Mutating a nanobody against the BRCT domain of Mycobacterium leprae DNA ligase

The nanobody covered a patch of helices and loops on the BRCT domain of Mycobacterium leprae DNA ligase, a surface that mixed exposed backbone, hydrophobic side chains and acidic groups. All structures and effects on binding described here were computed predictions, not measurements.

The target sequence: SVLPTCEGLTIVVTGSLAGFSRDDAKEAIVARGGKVAGSVSKKIAYVVVGDLPGYKYDKAVELGVPILNEDGFRLLLEQGPPVQQVVD

The starting nanobody: QVQLQESGGGLVQAGGSLRLSCAASGRTSVLSGMGWFRQAPGKEREFVTAIDWKYGYTNYADSVKGRFTISRDNAKNTAYLQMNSLKPEDTAVYYCAGSIFSFVRGPEQYAYWGQGTQVTVSS

The predicted pose of the binder on its target:
């Protein structure tokens, strides 16, 4: 079974990913407890950006929604959001 | 696993310039953002600047706008911080930081850190 690394997260995927079809990315997120949305809003946890992302990339920048690339997406699926490090 | 190494710190007179470098190694393809934080004695670590790795968008703290410039060289996996018109209040340990996310300003959103380099600006 897969770990619920996306539990509680709503994610937008935009642009073309080299290693994921649209359906593959959605299935990967949902299998790990997440949700996929079609539009960017302040409620979105992350926007995964592939090639030629278009308007949704610009919206994420405008709203300050964190953006990650495909390799970062793979890490998110594997390990979940980064463990917060204490800055001393 | 991503490793970050800073260089270029030192002592400089007020009004002077200094250039910091941060080389990334390891699994660097996961990074979307790279930037700089600083920490003066007795203060919390504060955001200075960051750059979006793929498209080069930059973000600066208000206290450094117009004086500091972040840039990157994707071929070398290296970010640079050009610090001009330095003031004594810029004195701090400067930390390079990396994140799988772009456009984040909180230190808790950066998973990768260098060991820090001292910048001292004398009057």
């Amino acid at each position: 079974s897969v770990l619920p690394t996306c539990e509680g997260l709503t994610i937008v995927v935009t642009g073309s990913l080299a290693g994921f079809s649209r359906d593959d990315a959605k299935e990967a997120i949902v299998a790990r407890g997440g949700k996929v949305a079609g539009s960017v809003s302040k409620k979105i946890a992350y926007v995964v950006v592939g090639d030629l992302p278009g308007y949704k990339y610009d919206k994420a920048v405008e709203l300050g929604v964190p953006i990650l690339n495909e390799d970062g997406f793979r890490l998110l699926l594997e390990q979940g959001p980064p463990v917060q490090q204490v800055v001393d | 696993q991503v490793q970050l190494q800073e260089s270029g710190g030192g002592l400089v007179q007020a009004g002077g310039s200094l250039r910091l470098s941060c080389a990334a190694s390891g699994r660097t393809s996961v990074l979307s953002g790279m930037g700089w934080f600083r920490q003066a004695p007795g203060k919390e670590r504060e955001f200075v600047t960051a750059i979006d790795w793929k498209y080069g968008y930059t973000n600066y703290a208000d206290s450094v706008k117009g004086r500091f410039t972040i840039s990157r060289d994707n071929a070398k996996n290296t970010a640079y911080l050009q610090m001009n018109s330095l003031k004594p209040e810029d004195t701090a340990v400067y930390y390079c930081a990396g994140s799988i996310f772009s456009f984040v300003r909180g230190p808790e959103q950066y998973a990768y850190w260098g060991q820090g380099t001292q910048v001292t600006v004398s009057s």

Residues are numbered sequentially along each chain, not by an antibody scheme. At the start, the binder's CDR1 lay against the target's Asn69, Asp71 and Leu75, CDR2 faced its Asp51 and Tyr57, and CDR3 ran along its Pro66, Ile67 and Leu68. Each trial mutated the binder and compared it with the reference, the best design up to that point.

The first trial built Tyr55→Arg from the starting design, and the variant was predicted to be the stronger binder. This CDR2 tyrosine had packed on the target's Tyr57. Arginine kept that packing and added a salt bridge to the target's Asp58, probably benefiting from a long stem with a charged tip. The variant became the reference.

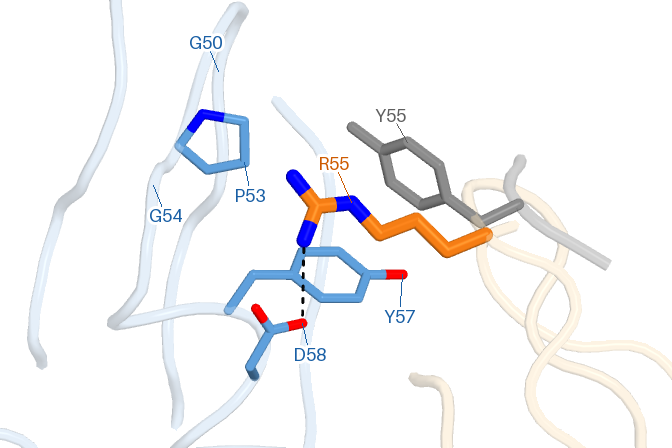
Tyr55→Arg near the target's Pro53, Tyr57 and Asp58, with the old side chain gray, the new one orange and target residues blue. In every panel, a dashed line is a polar contact in that particular model; the text goes by what most predictions agree on, which may be fewer bonds.

With Lys54→Gly/Tyr57→Arg/Ser102→Asn, predicted affinity fell sharply. Glycine gave up the lysine's packing on the target's Pro53 and Tyr57. Arginine only grazed the target helix where tyrosine had packed and hydrogen-bonded to Asp58, while Asn102 kept the backbone bond to the target's Ile67. The thinner CDR2 contact was a plausible cause.

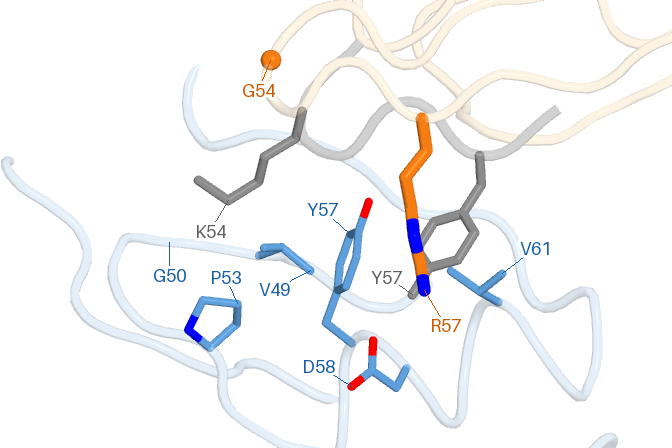
Tyr57→Arg and Lys54→Gly beside the target's Pro53, Tyr57, Asp58 and Val61.

Ser32→Asn was likely a setback for binding. The CDR1 serine had hydrogen-bonded to the backbone of the target's Asn69, and the longer asparagine bonded to that of Ile67 instead. The binder's Val30 and Ile100 also lost packing on the target's Leu75 and Gly72, suggesting that the exchange disturbed the surrounding fit.

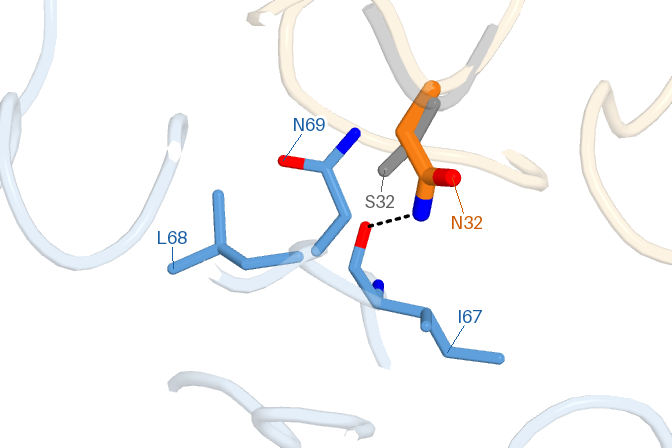
Ser32→Asn beside the target's Ile67, Leu68 and Asn69.

The Glu108→Met variant was predicted to be neither stronger nor weaker than the reference. The CDR3 glutamate had only brushed the target's Pro82, Gln84 and Gln85. Methionine packed on Gln84, but this peripheral contact seemed to be worth little, and it was not kept.

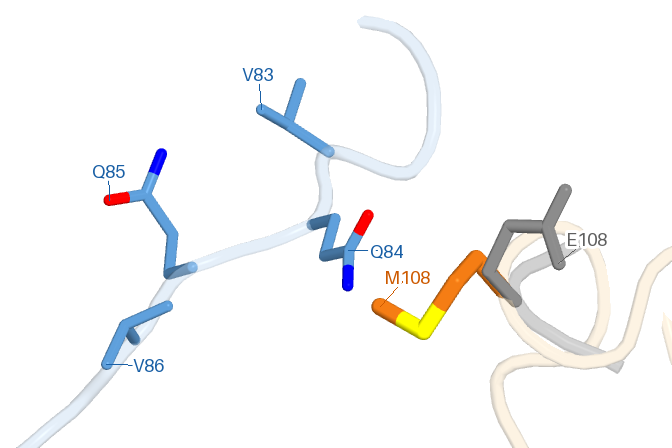
Glu108→Met near the target's Gln84 and Gln85.

Under Val30→Ala/Ser32→Thr/Ser102→Asn, expected affinity dropped steeply. Val30 had packed on the target's Asp71 and Leu75, and both serines had bonded to target backbone. The variant could not be placed reliably on the target, so there were no new contacts to explain the loss.

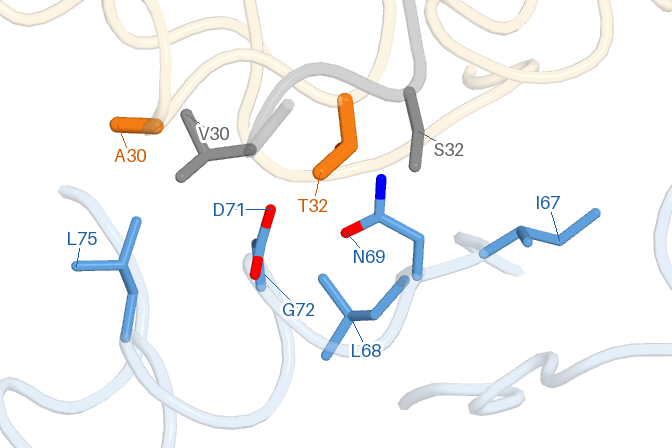
Val30→Ala and Ser32→Thr near the target's Asn69, Asp71 and Leu75.

Ser29→Arg/Leu31→Thr/Lys54→Tyr was likely a major setback. Ser29 and Leu31 had made backbone hydrogen bonds to the target's Asn69, and Ser29 had also bonded to its Asp71. Arginine might seem a natural partner for that acid, yet the complex became too uncertain to interpret, and no single mutation could be blamed.

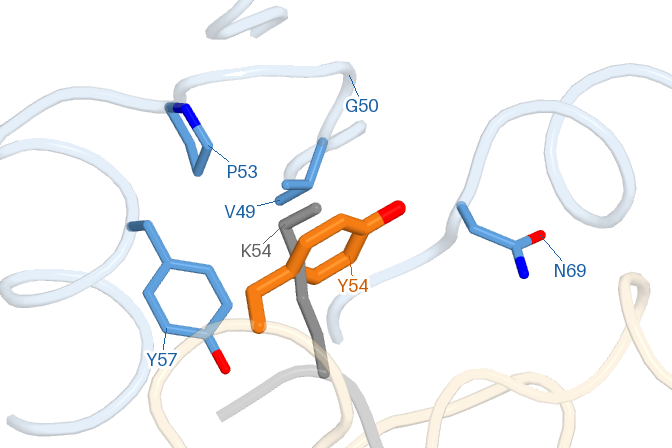
Lys54→Tyr near the target's Val49, Pro53 and Tyr57.

The Val30→His/Ile100→Phe variant was modelled as a much weaker binder. Both mutations put rings against one target helix, where valine had touched Asp71 and Leu75 and isoleucine had touched Gly72. Crowding was possible, but no trustworthy binding arrangement emerged to show it.

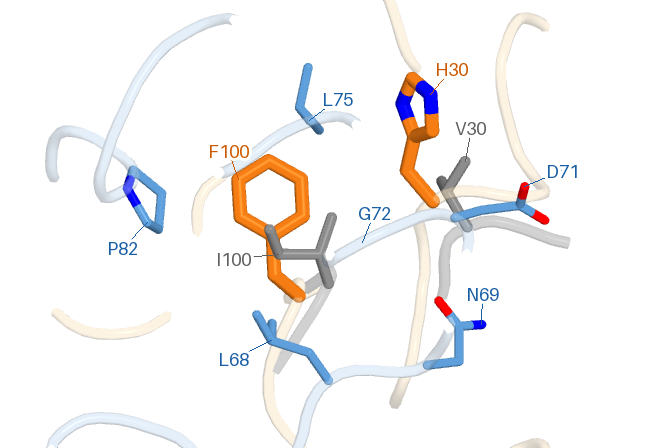
Ile100→Phe and Val30→His around the target's Asp71, Gly72 and Leu75.

When Arg55→Gly/Ile100→Leu/Ser102→Gln was made, computed affinity slipped. Glycine lost the packing on the target's Tyr57 and the salt bridge to its Asp58. Leucine shifted from the target's Gly72 to Leu75 and Pro82, and Gln102 traded the backbone bond with its Ile67 for packing there and a bond to its Tyr57. The new contacts apparently did not repay those lost.

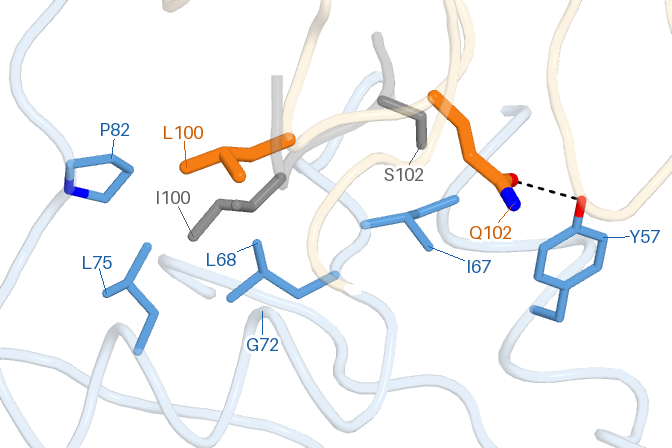
Ile100→Leu and Ser102→Gln among the target's Tyr57, Ile67, Leu75 and Pro82.

Ser32→Asn/Tyr57→Arg/Phe103→Asn was likely an improvement. In CDR3, Phe103 had packed on the target's Val61 and Ile67. Asparagine still touched Ile67 and hydrogen-bonded to the backbone of the target's Ala60 and Val65, something a phenyl ring cannot do. Asn32 bonded to the target's Ile67 backbone and Arg57 packed on its Val61, although Arg55 lost its salt bridge. Asn32 had been unfavorable alone, which pointed tentatively to position 103 or to the combination. All three mutations entered the reference.

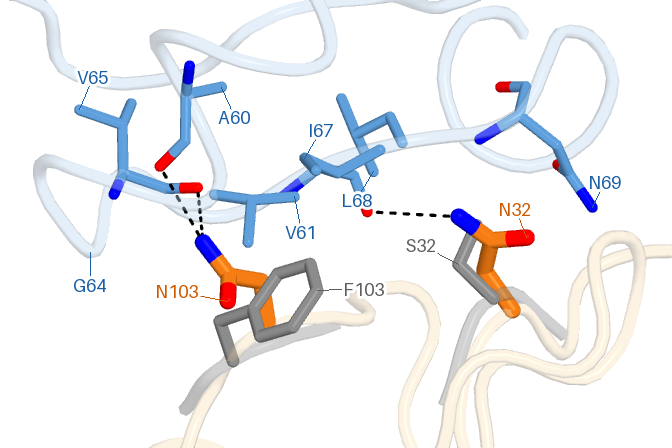
Phe103→Asn and Ser32→Asn along the target's Ala60, Val65, Ile67 and Asn69.

Built on this new reference, Asn32→Ile/Lys54→Tyr/Arg55→Trp was predicted to bind far more weakly. Isoleucine could not supply the asparagine's side-chain hydrogen bond. Large aromatics replaced Lys54, which then had no stable contact, and Arg55, which lay on the target's Pro53 and Tyr57. No dependable complex was obtained, leaving the cause open.

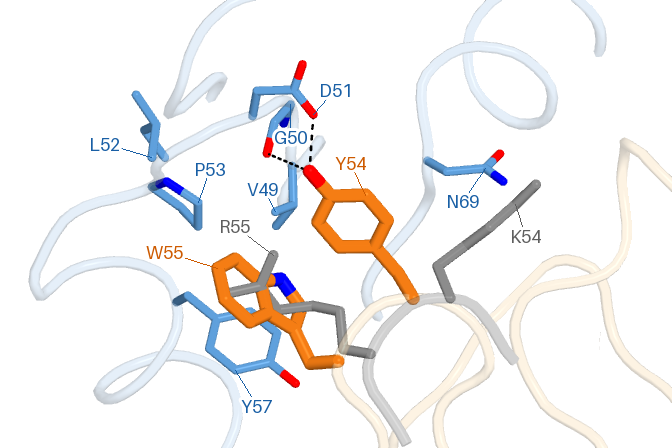
Arg55→Trp and Lys54→Tyr near the target's Asp51, Pro53 and Tyr57.

With Leu31→Ile/Arg57→Gln/Phe101→Trp, modelled affinity fell a long way. Gln57 still packed on the target's Val61, and tryptophan kept the phenylalanine's contacts with its Tyr46, Pro66, Leu68 and Pro82 while adding Gln84. However, residues 29 and 31 lost their backbone bonds to the target's Asn69, and Val30 left its Asp71. Either the branched isoleucine or the larger ring may have dislodged CDR1.

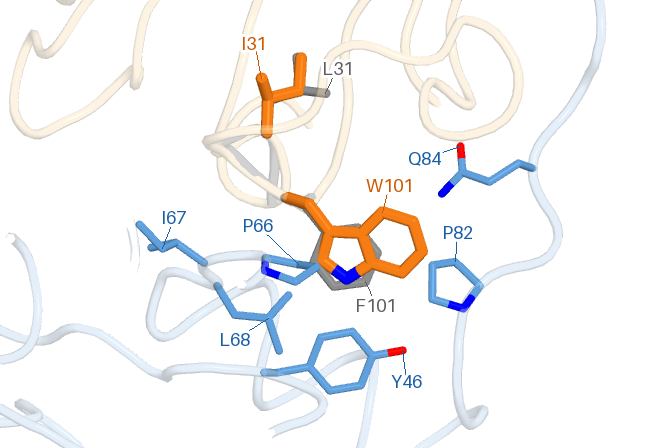
Phe101→Trp and Leu31→Ile with the target's Tyr46, Pro66, Leu68 and Pro82.

The reversion Asn103→Phe was likely a severe setback. The ring packed on the target's Val61 but gave up the backbone bonds to Ala60 and Val65 and the contact with Ile67. This single change showed that the reference depended on Asn103, probably because its amide satisfied exposed backbone at the end of the target helix.

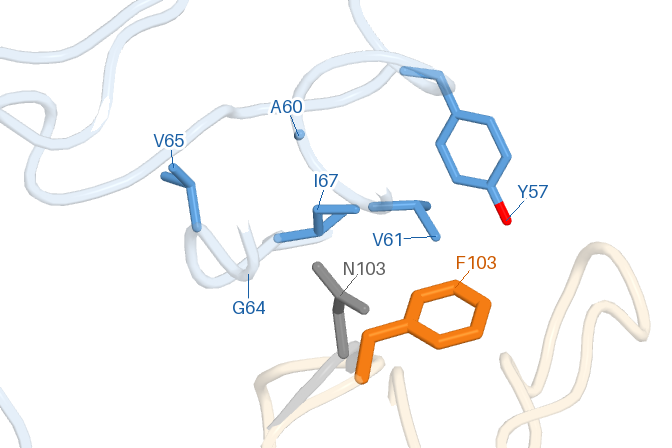
Asn103→Phe beside the target's Ala60, Val61, Val65 and Ile67.

The Pro107→Lys variant was expected to bind about as well as the reference. This CDR3 proline had no lasting contact, and lysine only skimmed the target's Gln84. The position seemed too far out to matter, and proline stayed.

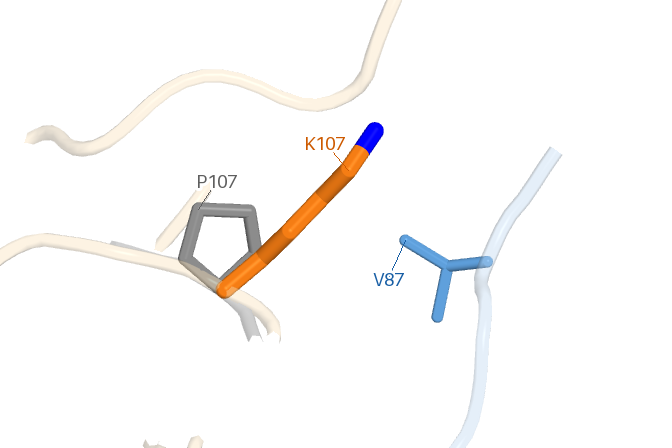
Pro107→Lys near the target's Val87.

When Asn103→Tyr was made, predicted affinity plunged. Like phenylalanine, tyrosine packed on the target's Val61 and lost the backbone bonds, and the binder's Val104 also came off the target's Pro66. A hydroxyl at the far end of a ring apparently could not stand in for a short amide.

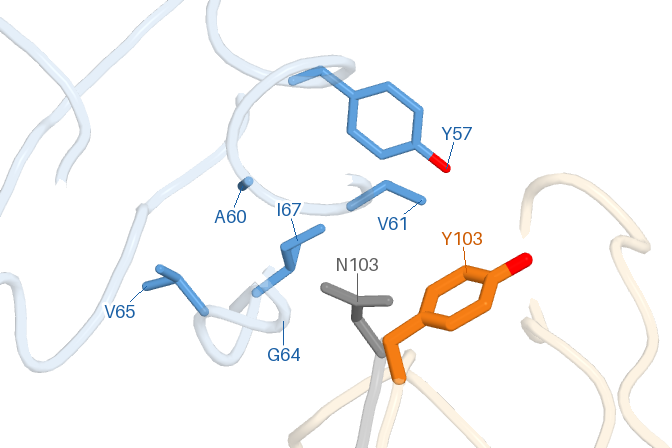
Asn103→Tyr beside the target's Ala60, Val61 and Val65.

Arg57→Tyr/Asn103→Phe/Ala111→Pro was likely a large step backward. The restored tyrosine regained packing on the target's Tyr57 and a hydrogen bond to its Asp58, and proline packed on its Pro82. Those additions did not rescue a design that again lacked the Asn103 backbone bonds, the most probable source of the loss.

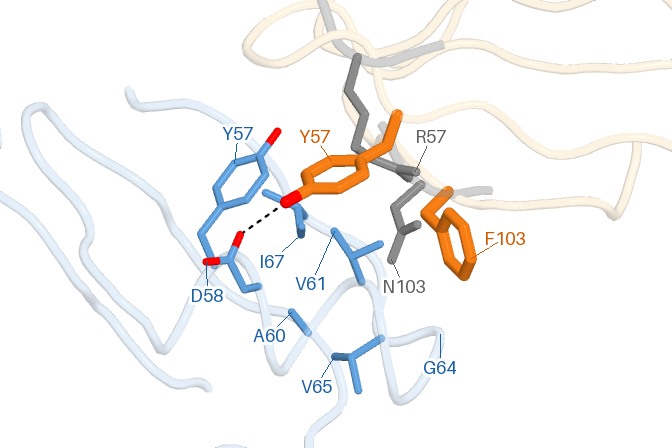
Asn103→Phe and Arg57→Tyr along the target's Tyr57, Asp58, Ala60, Val61 and Val65.

The Val30→His/Ala111→Met variant was predicted to be the stronger binder. Histidine kept the valine's packing on the target's Asp71 and Leu75. In CDR3, Ala111 had hardly reached the target's Pro82, whereas methionine packed on it and made a backbone hydrogen bond to its Gln85. The new contacts suggested a role for methionine, but neither mutation was tested alone. Histidine was at least tolerated here, whatever had happened when it accompanied Phe100. Both were carried forward.

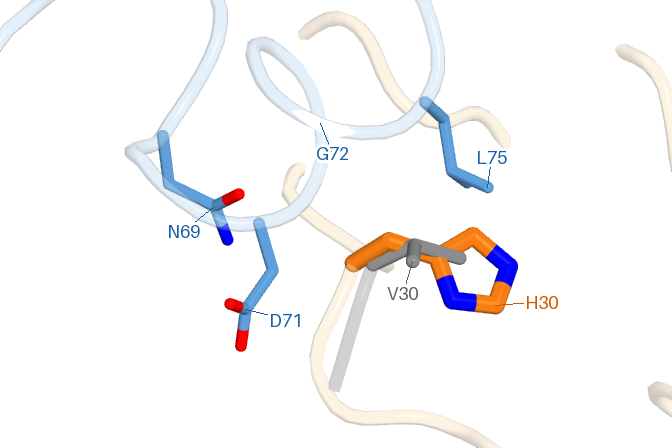
Val30→His against the target's Asp71 and Leu75.

With Asp52→Glu, computed affinity was preserved. Both acids at this CDR2 position hydrogen-bonded to the target's Tyr57. The longer glutamate also packed on it, to no clear benefit, so aspartate was retained.

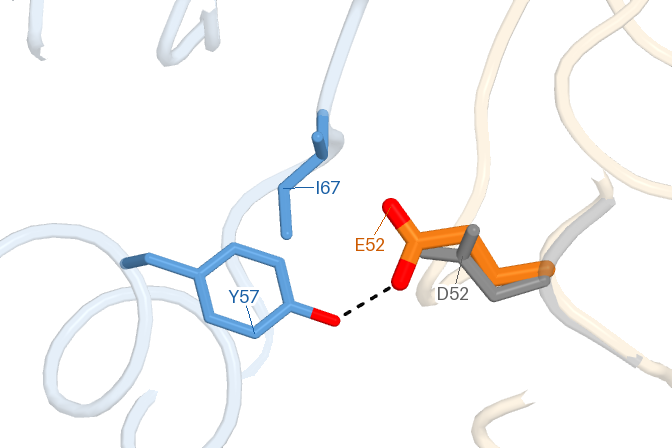
Asp52→Glu near the target's Tyr57 and Ile67.

His30→Tyr/Val104→Trp was likely a serious setback. Tyrosine still packed on the target's Asp71 and Leu75, and tryptophan, like valine, on its Pro66. The binder's Asn103, however, lost its backbone bonds and its contact with the target's Ile67. The bulky tryptophan next door may have pushed it out of place, though the pair was not separated.

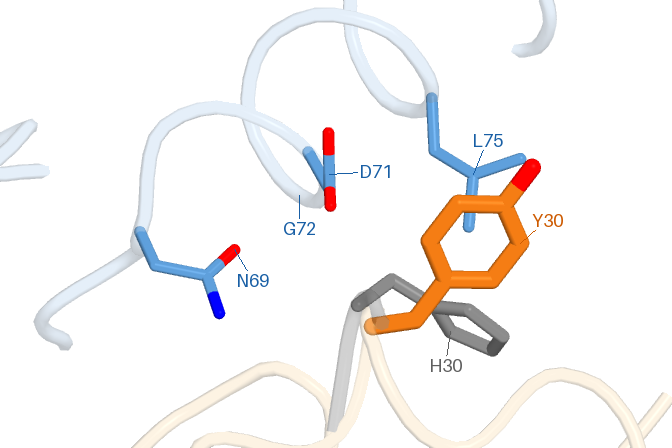
His30→Tyr against the target's Asp71 and Leu75.

The best design overall carried Val30→His/Ser32→Asn/Tyr55→Arg/Tyr57→Arg/Phe103→Asn/Ala111→Met. It was predicted to bind far better than the start, with a confidently modelled interface.

Its sequence: QVQLQESGGGLVQAGGSLRLSCAASGRTSHLNGMGWFRQAPGKEREFVTAIDWKRGRTNYADSVKGRFTISRDNAKNTAYLQMNSLKPEDTAVYYCAGSIFSNVRGPEQYMYWGQGTQVTVSS

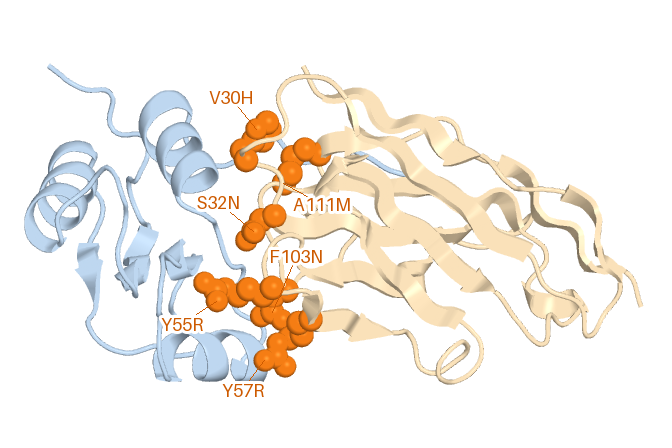
The whole final complex, with the target pale blue, the binder pale orange and the side chains that differ from the start as orange spheres.

Taken together, the predictions favored a binder that hydrogen-bonded to this target's exposed backbone and packed closely around it. The clearest preference was for a short amide at binder position 103, reaching the target's Ala60 and Val65. Beside it, Ser102 paired backbone to backbone with the target's Ile67, Phe101 filled the hydrophobic patch around Tyr46, Pro66, Leu68 and Pro82, and a compact Val104 rested on Pro66.

In CDR1, the favored design held the target's Asn69 and Asp71 through Ser29 and covered its Leu75 with His30, while Asn32 was accepted only in combination. In CDR2, the predictions preferred arginine to tyrosine at 55, lying on the target's Tyr57, and accepted either acid at 52. Lys54 ended in a salt bridge with the target's Asp51, and Arg57 lay on its Val61. Methionine at 111 offered useful reach toward the target's Pro82, whereas the changes at 107 and 108 made little difference.

The predictions argued most firmly against aromatic rings at 103. With less certainty, because the mutations came in groups, they also disfavored added bulk at 100, 101 or 104, glycine or large aromatics in place of Lys54 and Arg55, and changes that loosened CDR1 from the target's Asn69.